A minibinder for a molybdenum cofactor cytidylyltransferase

The target is a molybdenum cofactor cytidylyltransferase from Sulfobacillus, or possibly one domain of it: MGANASMPSAVTVVLAAGLARRMGQAKPTLPWNGITLLDHVVHTASRADTPVVTVVDHRVRPTTAFWVENPDPSQGVASSIQTGVRWVREHWGAVPVQVLLADQPFVTADDIRRIWDAFEARPDSVHAVRPFYDGIPGHPVVFDARFDAVIFSLAGDRGLGAVWSSRPEVMGVPVAVGKSRPHPATDIDTPADYQQALAWLAQQSE

The starting binder has 74 residues: NALEKLYGRVLYYMFLVFFRAERKGKMKKLEKHRKRLIELGDEIQETKDPEKKLELIKQMLEEAKKAAEEAAKQ

This is the structural model for those sequences.
């Protein structure tokens, strides 16, 4: 293996730690279309032709992607993002990172491709790109290593959602969703959310 | 450090093997290899001794090569 051929050009980090509080079960392990919710999101992410690292807690072990454990997810989603990015920098260096959430199953491969296309075409002043689905901020968030200082300044449950609107180096990509599909920013937080998501999934198969 | 960079290269090789196999529908015979690789990854993450960690990374590379050979037969 040559040095450049043995290192990825970009990496996807899927956040799957600390997602059990209201469900009584680790959300990433919930059944979804014959596999788990986490496996579904990882499969969608793999369509971007990047390796996928999942950030998990002790309850979750993905079967389709490599994982790294956040030992204290109680410190909020920021600690999980930082865990994933730190691992990537240590093992693969200053490559771009895409962030996805294991509890948002309605982000599609087309959404991912759209955001990556925008990232590749971005002005040099732009370090991070994210979608706005009918005006609602969502995922994936894609950033280069110049954004690391922002990532490591995050605290608590304020993940990437709090930084996008106030920073000139973050570019939003408007995405029209309408009523053609479930909203990509839909997350699964409660048993009621999960039941509604399953109902929507069943309607797609009809 | 050099050990962590080696581990990253092995993981990326592993990713390429299974990514290509999955896109071609060849995963059925690779499941035993995938399970073993996940177990090795777990053990590597818990290992602090550099010499033992290197041994485990070499085992991971060998298992990934076996998976690649199995995929190539199909």

The binder's first helix lies across the target's N-terminal stretch, its loop from Asp49 to Pro51, and an aromatic patch of Phe66, Trp87, His91 and Trp92. The second helix follows the target from Thr63 to the strand residue Trp67. All structures and binding effects described here are computed, and none is measured. Each mutant carries swaps in the binder and is compared with the parent sequence, the best design up to that point.

The first mutant has leucine in place of Gln45, which rests against target Phe66 and Trp67 and hydrogen-bonds to the Trp67 backbone. Predicted binding is severely impaired. No reliable bound arrangement emerges, plausibly because leucine cannot supply that hydrogen bond.

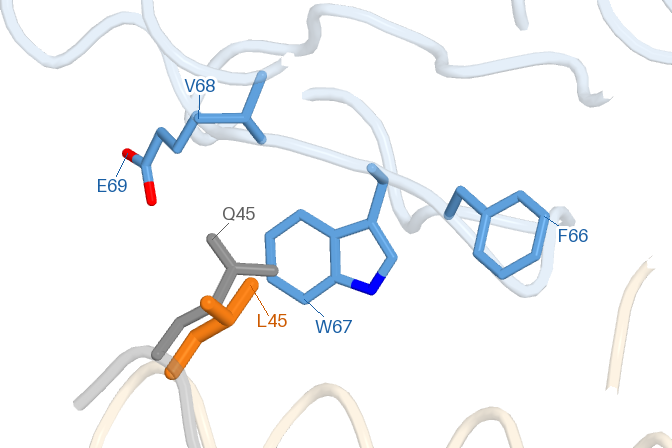
Leucine (orange) replaces binder Gln45 (gray) beside target Phe66, Trp67, Val68 and Glu69 (blue). Dashes in these pictures mark polar contacts in a single prediction; the text goes by what most predictions agree on, which may be fewer bonds.

Valine in place of Gln45 is next paired with leucine in place of Arg9, which touches target Ser6. With these swaps, affinity is expected to fall sharply. The binder again has no well-defined placement. Valine also lacks glutamine's amide, although either swap could contribute.

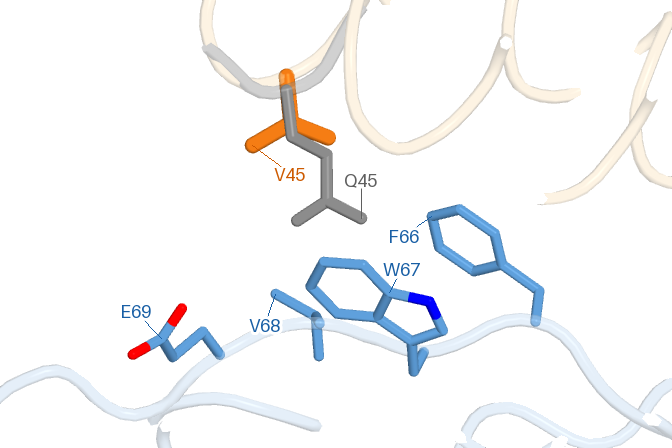
Valine replaces binder Gln45 near target Phe66 and Trp67, overlaid on the parent's pose.

Another mutant has isoleucine in place of Arg9 and alanine in place of Gly8, whose backbone hydrogen-bonds to target Trp92. Relative to the parent sequence, the pair is predicted to strongly disfavor complex formation. The docking is uncertain, so contacts cannot apportion the loss.

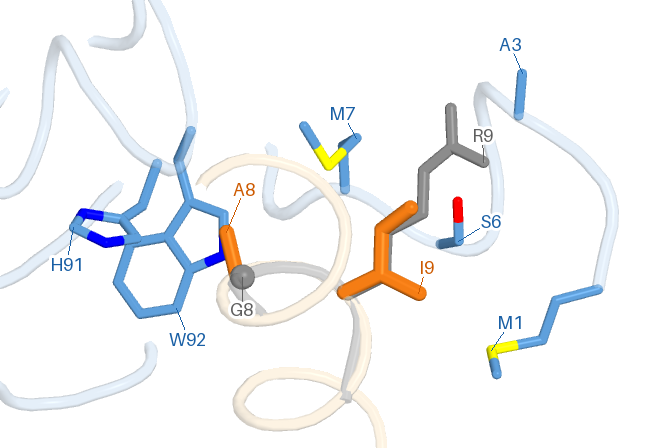
Alanine and isoleucine replace binder Gly8 and Arg9 near target Ser6 and Trp92, overlaid on the parent's pose.

Valine in place of Gly8 alters the same Trp92 contact point on its own. Set against the parent sequence, its computed binding is inferior, with no dependable pose. A side chain here probably keeps the helix from approaching the target's indole ring. Since the smaller alanine accompanies a larger loss, isoleucine may have added to that earlier penalty.

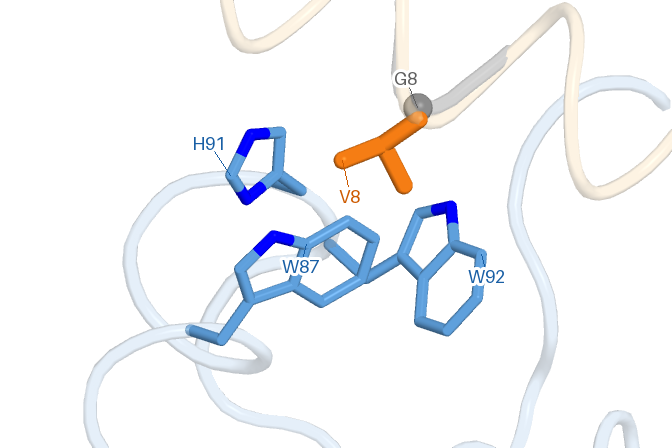
Valine replaces binder Gly8 near target Trp87, His91 and Trp92, overlaid on the parent's pose.

The next swap is asparagine in place of Glu4, which lies against target Glu90 and His91 and hydrogen-bonds to the latter. Predicted binding is greatly improved, and the mutant becomes the parent sequence. Asn4 keeps only the packing against His91. Elsewhere, binder Phe15 reaches target Asp49, while binder Arg23 loses its salt bridge to it. Relief of repulsion between the two glutamates likely outweighs the lost bonds.

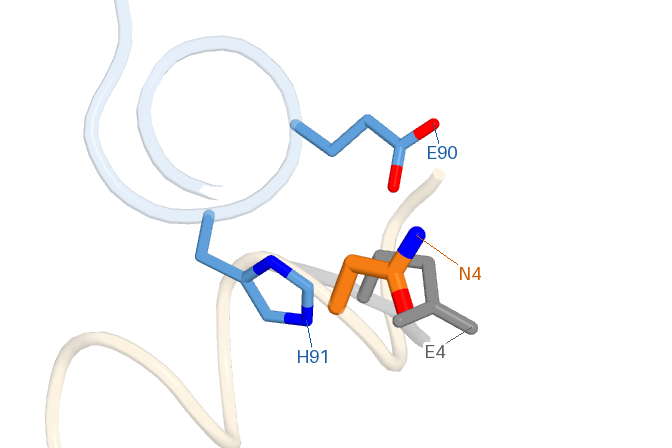
Asparagine replaces binder Glu4 beside target Glu90 and His91.

Arginine in place of Lys5, which grazes target Arg89 through Gly93, comes with proline in place of Arg9, now touching target Met1, Ala5 and Met7. With both present, affinity is expected to decrease. Arg5 finds no lasting partner, and Pro9 retains only Met7. Proline lacks a backbone amide hydrogen and may distort the first helix.

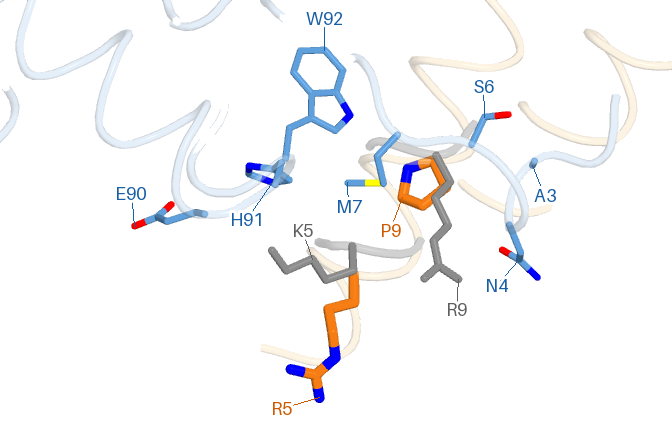
Arginine and proline replace binder Lys5 and Arg9 near target Met7, His91 and Trp92.

Isoleucine in place of Tyr7 is combined with methionine in place of Gln45. The tyrosine sits against target Trp87 and His91, and the glutamine bonds to the target's Trp67 backbone. The combination is predicted to disfavor the complex heavily. Ile7 reaches only His91, while Met45 meets Trp67 and Trp87 without the hydrogen bond. Nonpolar contact apparently cannot make up for the missing ring, amide or both.

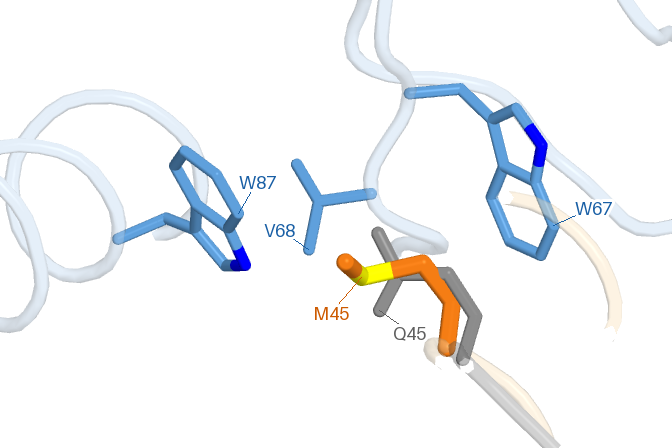
Methionine replaces binder Gln45 beside target Trp67, Val68 and Trp87.

Proline in place of Leu11 accompanies phenylalanine in place of Tyr12. The leucine nestles among target Phe66, Trp87 and Trp92, and the tyrosine covers target Ser6 through Pro8 and Pro51. Against the parent sequence, modelled binding is far inferior. No convincing complex forms. A proline within the contact helix is the likelier cause, though the lost hydroxyl may also matter.

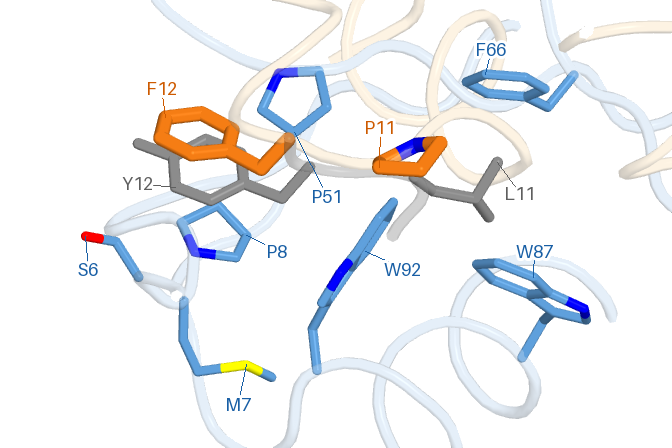
Proline and phenylalanine replace binder Leu11 and Tyr12 near target Pro8, Phe66 and Trp87, overlaid on the parent's pose.

Arginine in place of Lys5 returns, now with asparagine in place of Phe19, which leans on target Asp49. Predicted binding is improved, and both swaps are kept. Arg5 settles against target His91, Asn19 hydrogen-bonds to Asp49, and binder Arg23 regains its salt bridge. An amide probably suits the carboxylate better than a phenyl ring does, but neither swap is tested alone.

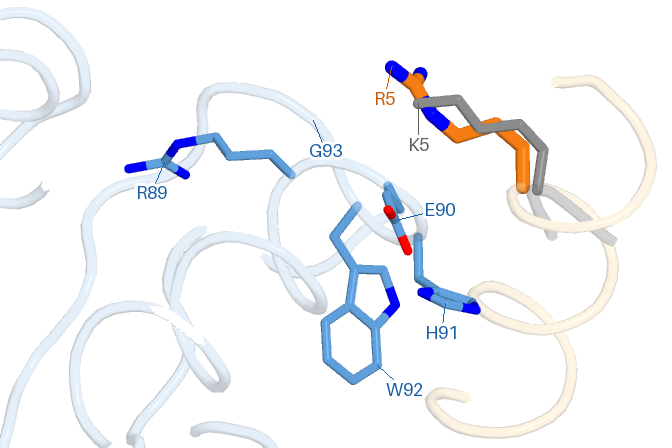
Arginine replaces binder Lys5 beside target Arg89 through Gly93.

The next mutant has lysine in place of Arg9, which contacts target Met7, and valine in place of Met14, which contacts target Phe66. Affinity is expected to increase, and both swaps enter the parent sequence. Lys9 touches target Ala5 as well as Met7, while Val14 stays against Phe66. A closer fit at either position could explain the gain.

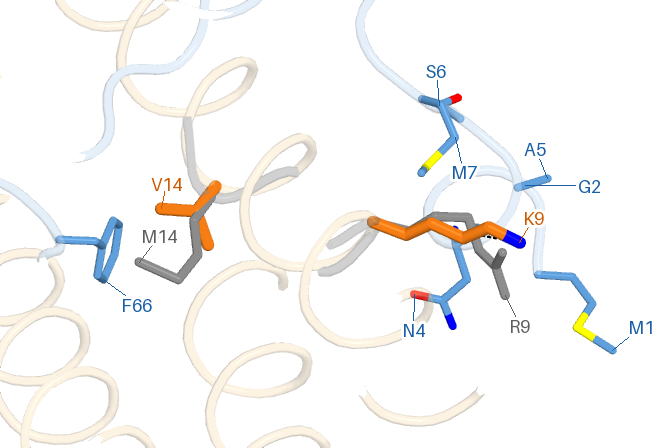
Lysine and valine replace binder Arg9 and Met14 near target Ala5, Met7 and Phe66.

Leucine in place of Asn4, a neighbor of target His91, is joined by methionine in place of Gln45, the partner of target Trp67. Together they are predicted to strongly disfavor association. Leu4 adds contact with target Glu90, and Met45 with target Val68 and Trp87, but the bond to the Trp67 backbone disappears, as does that between binder Glu22 and target His43. Extra packing again seems a poor exchange for hydrogen bonding.

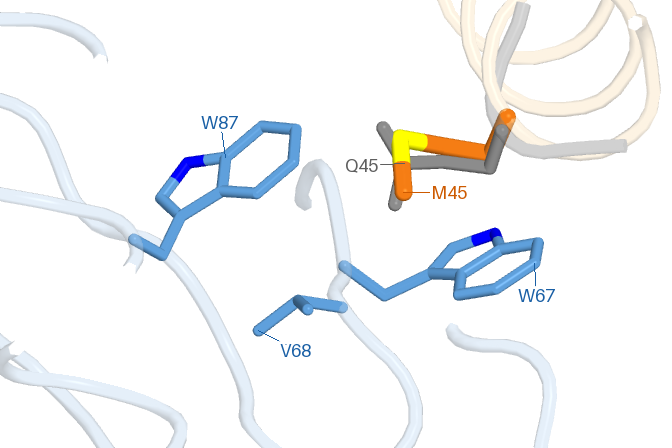
Methionine replaces binder Gln45 near target Trp67, Val68 and Trp87.

Serine in place of Lys9, which spans target Ala5 and Met7, is paired with asparagine in place of Glu63, a third-helix residue with no regular target partner. Computed binding is inferior to the parent's. Ser9 hydrogen-bonds to the backbone of target Ser6, and Asn63 remains unengaged, while binder Leu11 and Ile38 lose some packing. Serine may be too short to cover the surface that lysine does.

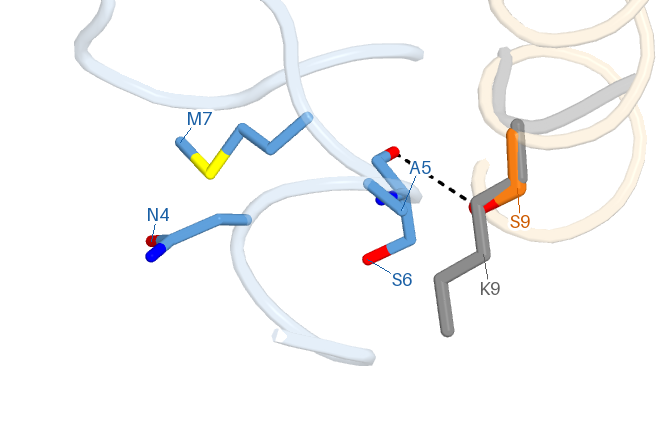
Serine replaces binder Lys9 beside target Ala5, Ser6 and Met7.

Tryptophan in place of Phe15, which covers target Asp49 through Pro51, comes with leucine in place of Arg34, which touches target Thr64 and bonds to its backbone. Predicted binding is impaired. Trp15 adds a hydrogen bond to the backbone of target Thr50, but Leu34 loses hold of the target, and binder Glu46 loses its salt bridge to target Arg61. The losses along the second helix may outweigh the new bond.

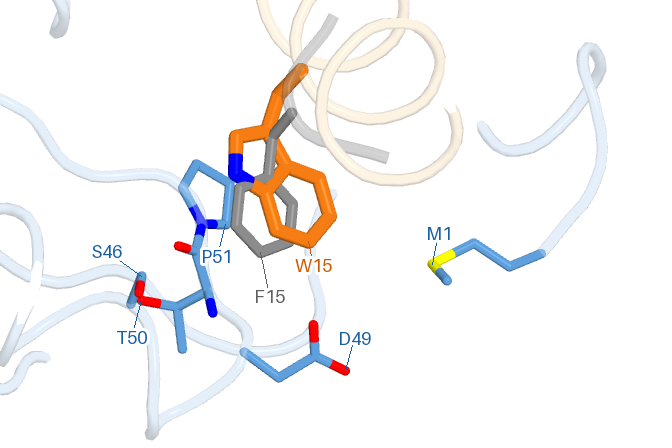
Tryptophan replaces binder Phe15 beside target Asp49, Thr50 and Pro51.

Another mutant has lysine in place of both Arg5, which touches target His91, and Arg23, which pairs with target Asp49. Affinity is expected to stay about the same, and the parent sequence is retained. Lys5 only brushes the target, while Lys23 preserves the salt bridge. Either cation seems to serve, which hints that Asn19 matters more than Arg5 in their shared gain.

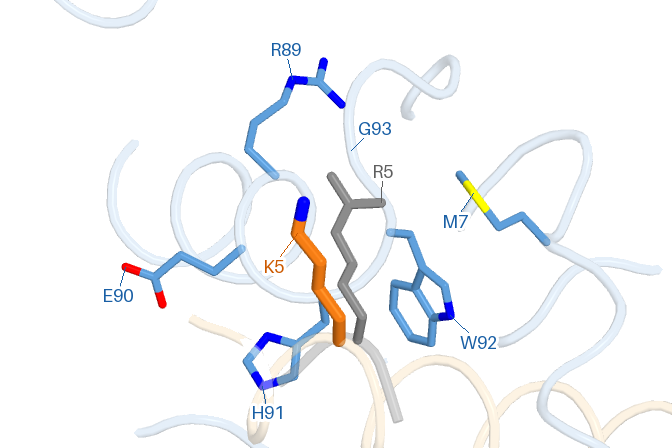
Lysine replaces binder Arg5 near target Glu90 and His91.

Arginine in place of Val10 changes a residue with no persistent target contact. Relative to the parent sequence, it is predicted to disfavor complex formation. Arg10 skims target Ala3, binder Leu16 meets target Met1, and the bridge from binder Glu46 to target Arg61 is lost. The contacts at the swapped position offer no clear explanation.

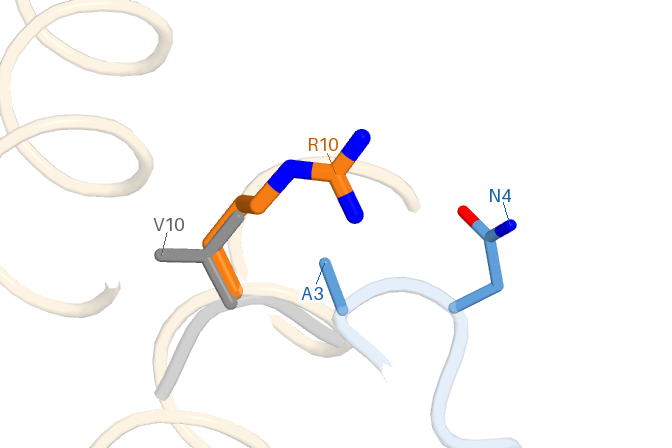
Arginine replaces binder Val10 near target Ala3 and Asn4.

The best design overall carries Asn4, Arg5, Lys9, Val14 and Asn19, and is predicted to bind far better than the start, through a confidently modelled interface: NALNRLYGKVLYYVFLVFNRAERKGKMKKLEKHRKRLIELGDEIQETKDPEKKLELIKQMLEEAKKAAEEAAKQ

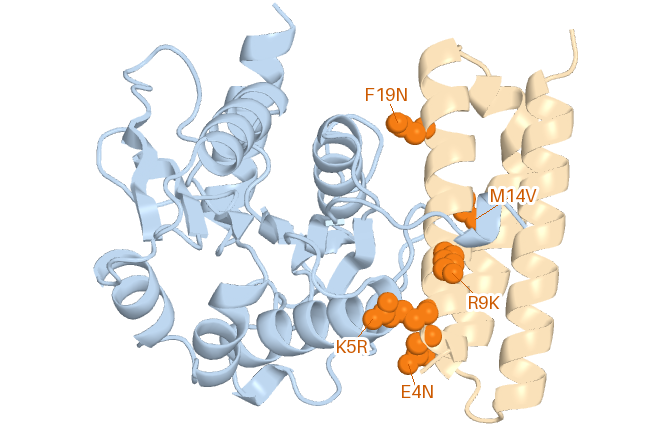
The final complex shows the target in pale blue, the binder in pale orange, and side chains that differ from the start as orange spheres.

The predictions favor a first helix that meets the target's aromatic patch with Tyr7, Leu11 and Val14, keeps Gly8 free of a side chain, and lays Tyr12 and Phe15 over the neighboring loops. Around this core they favor a neutral amide at binder position 4, near target Glu90, and a long basic side chain at position 9. Target Asp49 appears well served by a hydrogen-bond donor at binder position 19 and a cation at 23.

On the second helix, the favored design keeps Ile38 for packing, Asp42 and Glu46 as partners for target Trp67 and Arg61, and Arg34 and especially Gln45 for bonds to the target backbone. The predictions argue against a nonpolar residue at binder position 45, a negative charge at 4, bulk at 8, arginine at 10 and, probably, proline within the first helix.